The target is a heme NO-binding domain-containing protein from Myxococcota: MSVQISNPAARGMAFLGVFKSLREELGPERLAAYLRGWGPELAELSALRLTRTEWYGYPAFAQLLAGAERDLGDGSGALCRRLGGAAAKRDLGGAFAVLKLLASPQHLIGAAERVWPRYYRDAGRMEAVSTRPTHTVLRIHEFPAMVPEHCRMMEGWMIAAMGVLGATVSPGARETTCMKHGPYHEFTCTWTR

The starting binder is a nanobody (VHH): QVQLQESGGGLVQAGGSLRLSCAASGRTSSILAMAWFRQTPGKEREFVAAINWSDGSTLYADSVKGRLTISRGNAKNTVSLQMNVLKPDDTAVYYCAARTSRNNPEPEYWGQGTQVTVSS

The two are predicted to dock like this:
Amino acid sequence: MSVQISNPAARGMAFLGVFKSLREELGPERLAAYLRGWGPELAELSALRLTRTEWYGYPAFAQLLAGAERDLGDGSGALCRRLGGAAAKRDLGGAFAVLKLLASPQHLIGAAERVWPRYYRDAGRMEAVSTRPTHTVLRIHEFPAMVPEHCRMMEGWMIAAMGVLGATVSPGARETTCMKHGPYHEFTCTWTR
Amino acid sequence: QVQLQESGGGLVQAGGSLRLSCAASGRTSSILAMAWFRQTPGKEREFVAAINWSDGSTLYADSVKGRLTISRGNAKNTVSLQMNVLKPDDTAVYYCAARTSRNNPEPEYWGQGTQVTVSS
């Protein structure tokens, strides 16, 4: 595994967001104990002084998510969905907060097209597909390296983002296809206010 | 196309007050919202407050709610940030920002910033 810049890449803020959310879930003592148990495959990551604005290899980010789900989750993807939800709340409480004043739920989810390249480089292209007032579709094109754990993060992000605007997603946000079986990764949700 | 100029920063003791102002010029008819952000060295810019230009509705970061107030200024195309009960943690460079699109993740236009320093 290489954490040096490569194609595709994830920005340091994506990594740091995951660590922040894990600390919130586990507390600092459990997180520290977990990190001390990291084996050689993640040792390079643990030795880096991650900087929010620098770019790191996507395989390292994918391994961070897969490792967390395997070691701290139950393998269902639920932990990674919670990590995605936490990321949405941070996004919409921070740099993107002004969107909340101006956006309908559809516009907020549509902004994901512009958020994606803030976090991921050479990682395909996100498209927000406008269909109906209460139905949202996001597609990620040309990113076959995207791992299932990251797809679970996307599902969690969609649910939490809609919740910030007072919308309820039912029955949930879900990936309806992936590049293993189709032309893109596609995530859909239906919501009410 | 939009230029923003902040004013009103300075040094103040803890518990004190400051009023920041931001004047917008250029193609100001495209402005949908105005906002204040702040930044300390080595950290990301932090959202402080925003105001919707058409309906006047406001949004605040939890850390400043009740102490800081964003409002439209007396002069056309201005926004103000009234800062009360200031704490040393409020020390930062404060940036005015203007938003002209509904679906960009961040505001499109930014001022140069004004320093606020709160001494203990």

The site is a largely helical stretch of the target from G93 to R118, plus target R52 in a loop. It combines hydrophobic residues (F96, V98, L101, L102) with basic ones (K100, R114, R118). Numbering is sequential along each chain, not by an antibody scheme. All structures and outcomes here are computed, so the effects on binding, however believable, remain unmeasured predictions. The starting nanobody is the first running best.

What does A50W+N52I+S57L do in the binder's CDR2?

Result: The design ranks far worse and is dropped. Beforehand, binder A50 rests against target V98, N52 hydrogen-bonds to the backbone of target L101, and S57 grazes that leucine. The variant cannot be placed reliably on the target. Crowding by tryptophan or loss of the hydrogen bond may be responsible.

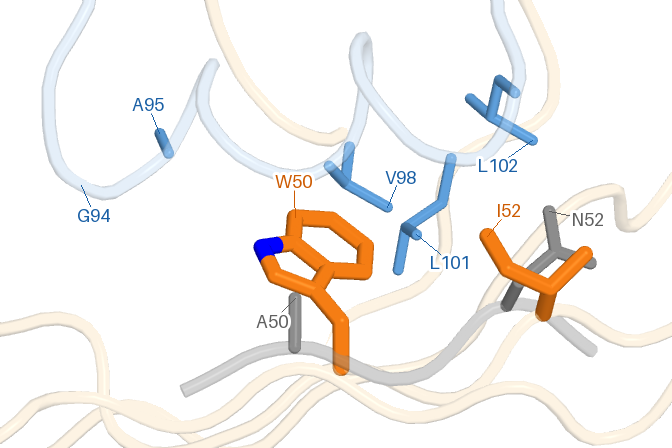
A50W and N52I near target V98, L101 and L102, with old side chains gray, new ones orange and target residues blue. Here and below, any dashes link polar atoms that lie close in one sampled model; the text goes by what most predictions agree on, which may be fewer bonds.

How does R102G+N104Y fare in CDR3?

Result: It is predicted to weaken binding and is not kept. Binder R102 hydrogen-bonds to the target L102 backbone and leans on target H107, whereas glycine only brushes H107. Binder Y104 still meets target R114 but lacks asparagine's hydrogen bond, and binder A50 loses target V98. Either replacement could carry the cost.

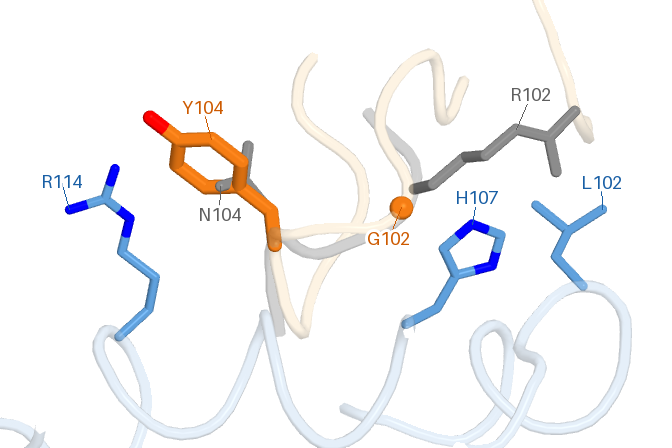
R102G and N104Y with target L102, H107 and R114.

What happens with N52D alone?

Result: This step ranks far worse, leaving the running best unchanged. Binder N52 hydrogen-bonds to the target L101 backbone, while the aspartate variant has no dependable bound model. Aspartate is similar in size but negatively charged and unable to donate a hydrogen bond, which suggests that a donor matters here.

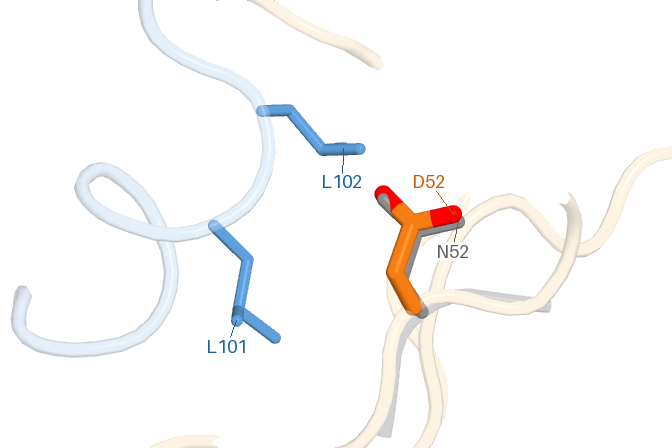
N52D beside target L101 and L102.

What is the effect of P105K in CDR3?

Result: Binding is predicted to weaken greatly, so proline stays. It nestles against target F96, R114 and V115, and with lysine the binder's position becomes uncertain. Proline probably stiffens the loop, while lysine would bring positive charge close to the target's arginines.

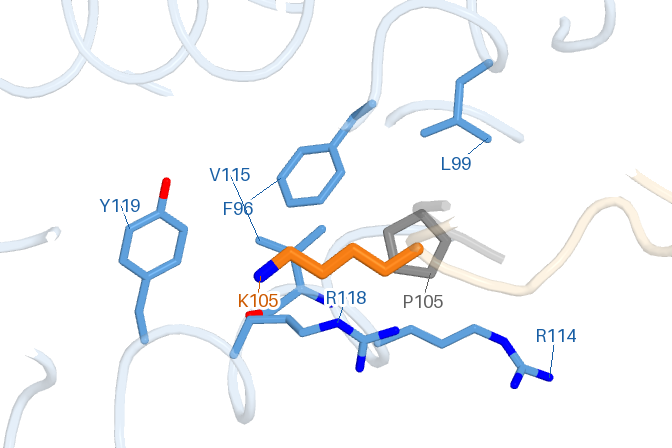
P105K, laid onto the earlier design's pose, among target F96, R114, V115 and R118.

How does A33I+E106M compare with the running best?

Result: The pair ranks far worse and is discarded. Binder A33, in CDR1, touches target L102, while E106, in CDR3, meets target A95 and F96 and forms a salt bridge with R118. No trustworthy complex emerges for the variant. Methionine cannot make that bridge and isoleucine needs more room, but their effects are not separated.

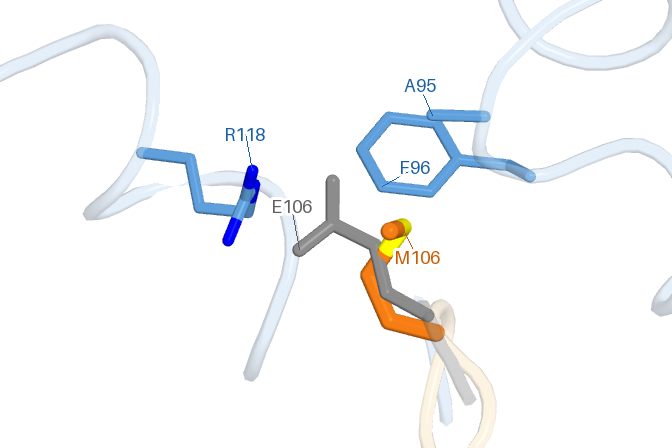
E106M with target A95, F96 and R118.

What does N103D change in CDR3?

Result: The ranking is about level, and the running best stands. Binder N103 only skims target L99, H107, A111 and R114. Aspartate contacts target G110 and forms a salt bridge with R114, a gain perhaps offset by the cost of drawing charged groups out of water.

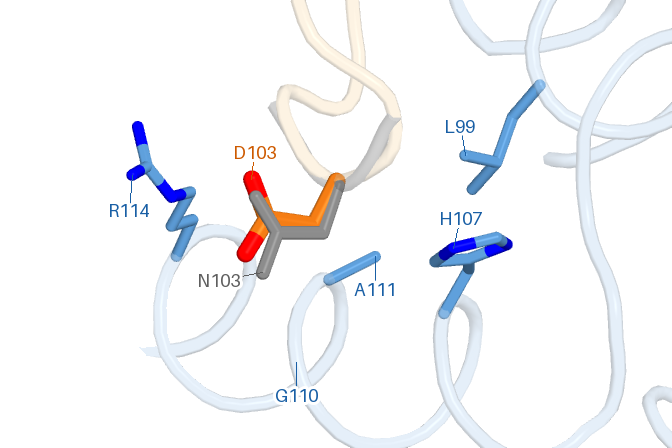
N103D among target H107, G110, A111 and R114.

What follows from L59V in CDR2?

Result: It ranks worse, so leucine remains. Binder L59 reaches target K100 and L101, but the shorter valine reaches only L101. Binder framework residue F47 also loses target V98. Leucine's extra length appears useful for covering this surface.

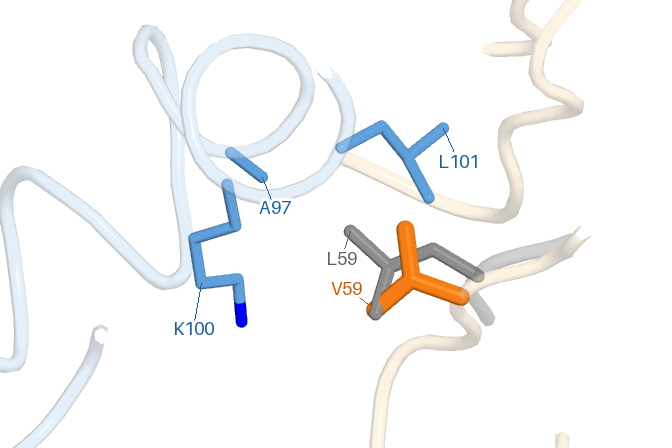
L59V beside target A97, K100 and L101.

How does A50S+S57T+N103D turn out?

Result: The combination is predicted to weaken binding sharply and is set aside. Originally, binder A50 touches target V98, while S57 and N103 make only glancing contacts. The variant's contacts cannot be modelled with confidence. Since N103D alone is neutral, suspicion falls on the CDR2 replacements or the combination; polar serine may sit poorly against a valine.

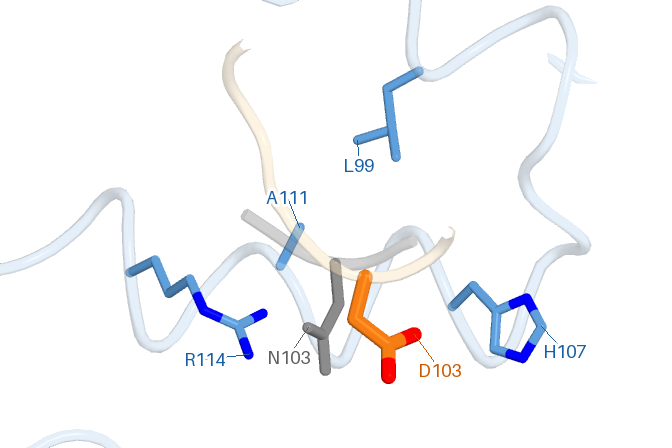
N103D with target L99, H107, A111 and R114.

What does L59V+S101D+E106F do?

Result: It ranks far worse and goes no further. In the running best, binder L59 meets target K100 and L101, binder S101 grazes target L102, and binder E106 pairs with target R118. The variant finds no convincing placement. L59V is already unfavorable alone, and removing the salt bridge may add to the damage.

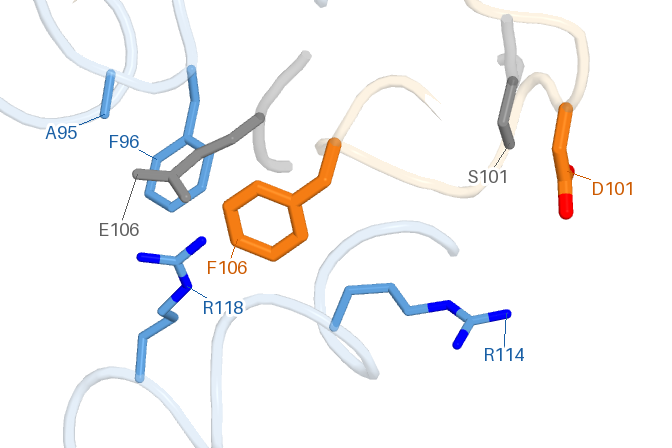
E106F and S101D near target A95, F96, R114 and R118.

What comes of A35H in CDR1?

Result: Histidine ranks worse, and alanine is retained. Binder A35 scarcely reaches target V98, whereas histidine contacts target A95 and hydrogen-bonds to its backbone. However, binder F37 and F47 lose target V98, and binder L59 loses target K100. The larger side chain seems to gain its bond at the expense of the surrounding fit.

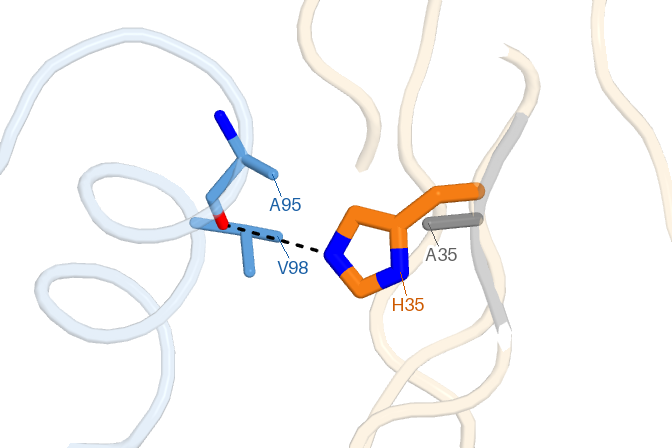
A35H with target A95 and V98.

How does R99K+N104Q fare in CDR3?

Result: It ranks better and becomes the running best. Binder K99 touches target V98 and L102, as arginine does. Binder Q104 gives up asparagine's hydrogen bond to target R114, only brushing it and L99, and binder E106 loses target A95. These contacts do not explain the gain, and neither replacement is tested alone.

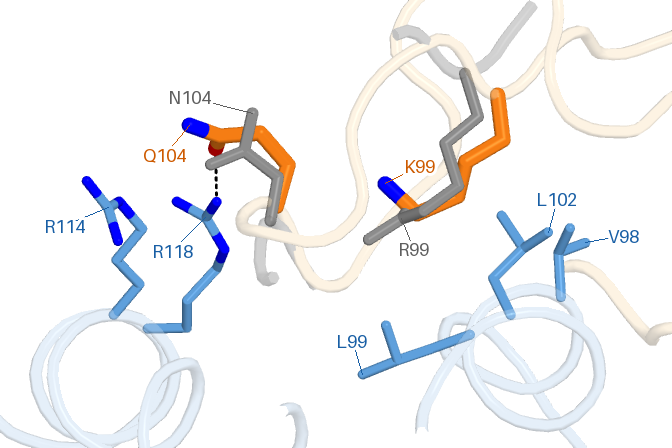
R99K and N104Q near target V98, L99, L102 and R114.

What is the effect of L59F?

Result: Binding is predicted to weaken, so the replacement is rejected. In this running best, binder L59 rests on target K100. Phenylalanine spreads across target A97, K100 and L101, but binder E106 loses target F96. The ring may shift the binder enough to disturb another part of the interface.

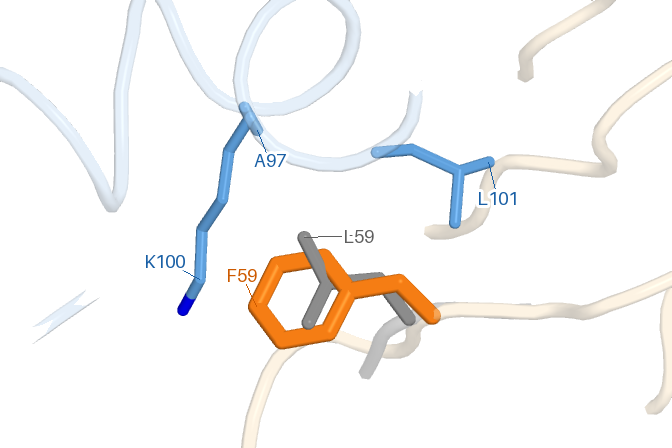
L59F beside target A97, K100 and L101.

What happens with A50I+R102K+N103V?

Result: This step ranks far worse and is not carried forward. Beforehand, binder A50 meets target V98, binder R102 contacts target H107 and hydrogen-bonds to the L102 backbone, and binder N103 skims target A111 and R114. Afterward, the complex is too uncertain to read. Bulk at binder position 50 or loss of arginine's hydrogen-bonding geometry could be the cause.

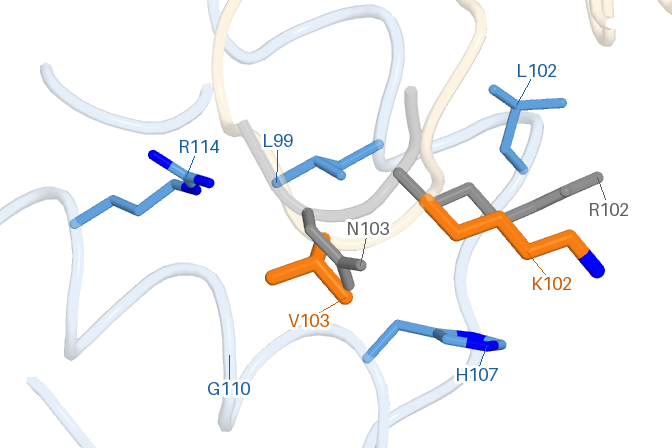
R102K and N103V near target L102, H107, G110 and R114.

What does N103I do on its own?

Result: It is predicted to strengthen binding and joins R99K+N104Q in the running best. Where binder N103 hardly reaches target A111 and R114, isoleucine settles against R114. Arginine has a hydrocarbon stem beneath its charged tip, which plausibly suits a nonpolar neighbor.

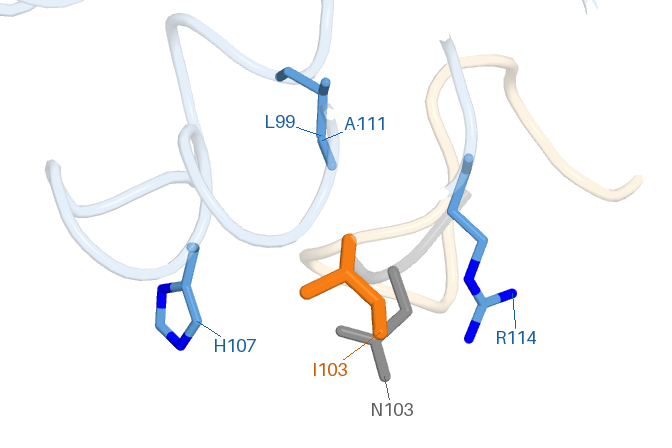
N103I among target L99, H107, A111 and R114.

How does L59F fare with binder I103 in place?

Result: Again it ranks worse, and leucine stays. Both side chains contact target K100 and L101, but with phenylalanine, binder A50 trades target V98 for L101. With valine also unfavorable, leucine's size and shape seem the best fit of those tried.

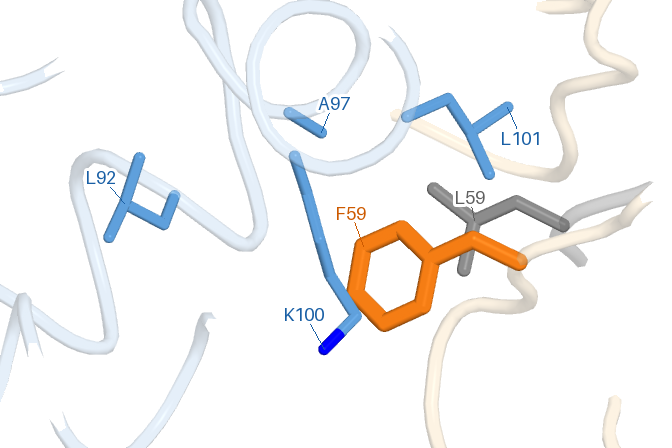
L59F with target L92, A97, K100 and L101.

What follows from N52R+K99Q+Q104E?

Result: The design ranks better and becomes the running best. Binder R52 keeps the hydrogen bond to the target L101 backbone and also lies against L101 and L102, consistent with a need for a donor. Binder Q99 retains target V98 and L102 but loses L99. Binder Q104, which by now hydrogen-bonds to target R114, gives way to a glutamate that forms a salt bridge with it.

Elsewhere, binder L59, E106 and P107 gain close contact with target A97, R118 and V98, respectively, while binder A50 loses V98. A less positive CDR3 may suit this basic site, though no single replacement can be credited.

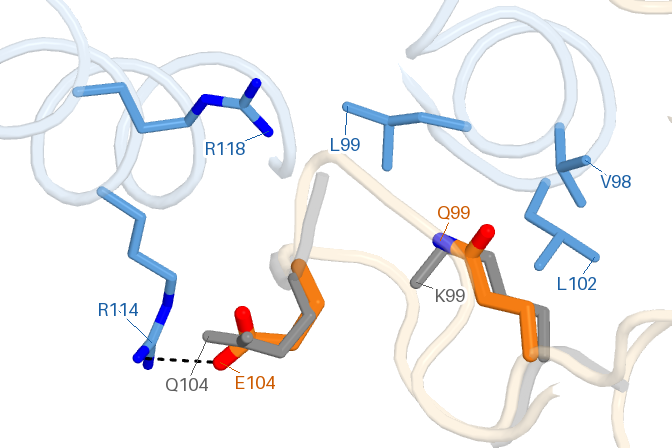
K99Q and Q104E near target V98, L102, R114 and R118.

The overall best carries N52R+R99Q+N103I+N104E and ranks far better than the start, with a confidently predicted interface: QVQLQESGGGLVQAGGSLRLSCAASGRTSSILAMAWFRQTPGKEREFVAAIRWSDGSTLYADSVKGRLTISRGNAKNTVSLQMNVLKPDDTAVYYCAAQTSRIEPEPEYWGQGTQVTVSS

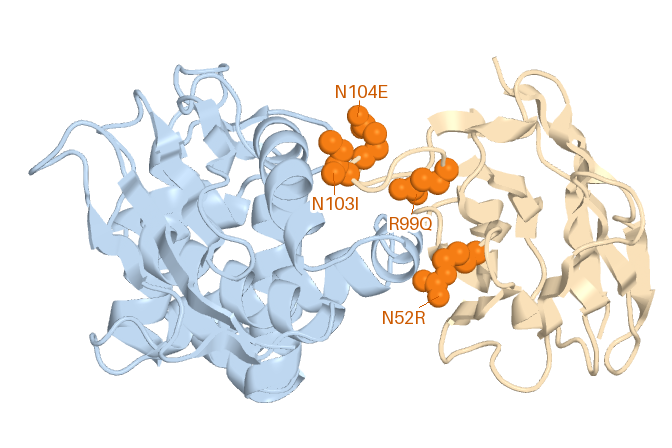
The whole final complex, with the target pale blue, the binder pale orange and side chains that differ from the start as orange spheres.

What does this target want from a binder?

The predictions favor close cover of its hydrophobic patch. Binder L32, A33 and Q99 meet target L102, binder F37, Q99 and P107 meet target V98, and binder F47 covers target G94 and A97. Leucine is preferred at binder position 59, isoleucine at 103 and proline at 105. Hydrogen-bond donors at binder positions 52 and 102, both arginine in the best design, engage the backbone of target L101 and L102. Binder glutamates E44, E104 and E106 pair with target R52, R114 and R118, respectively.

In the binder, the predictions disfavor aspartate at 52, lysine at 105, histidine at 35, and valine or phenylalanine at 59. Replacing binder A33, A50, R102 or E106 also looks risky, although that evidence comes only from combined replacements. An added contact is best judged alongside whatever it displaces elsewhere in the interface.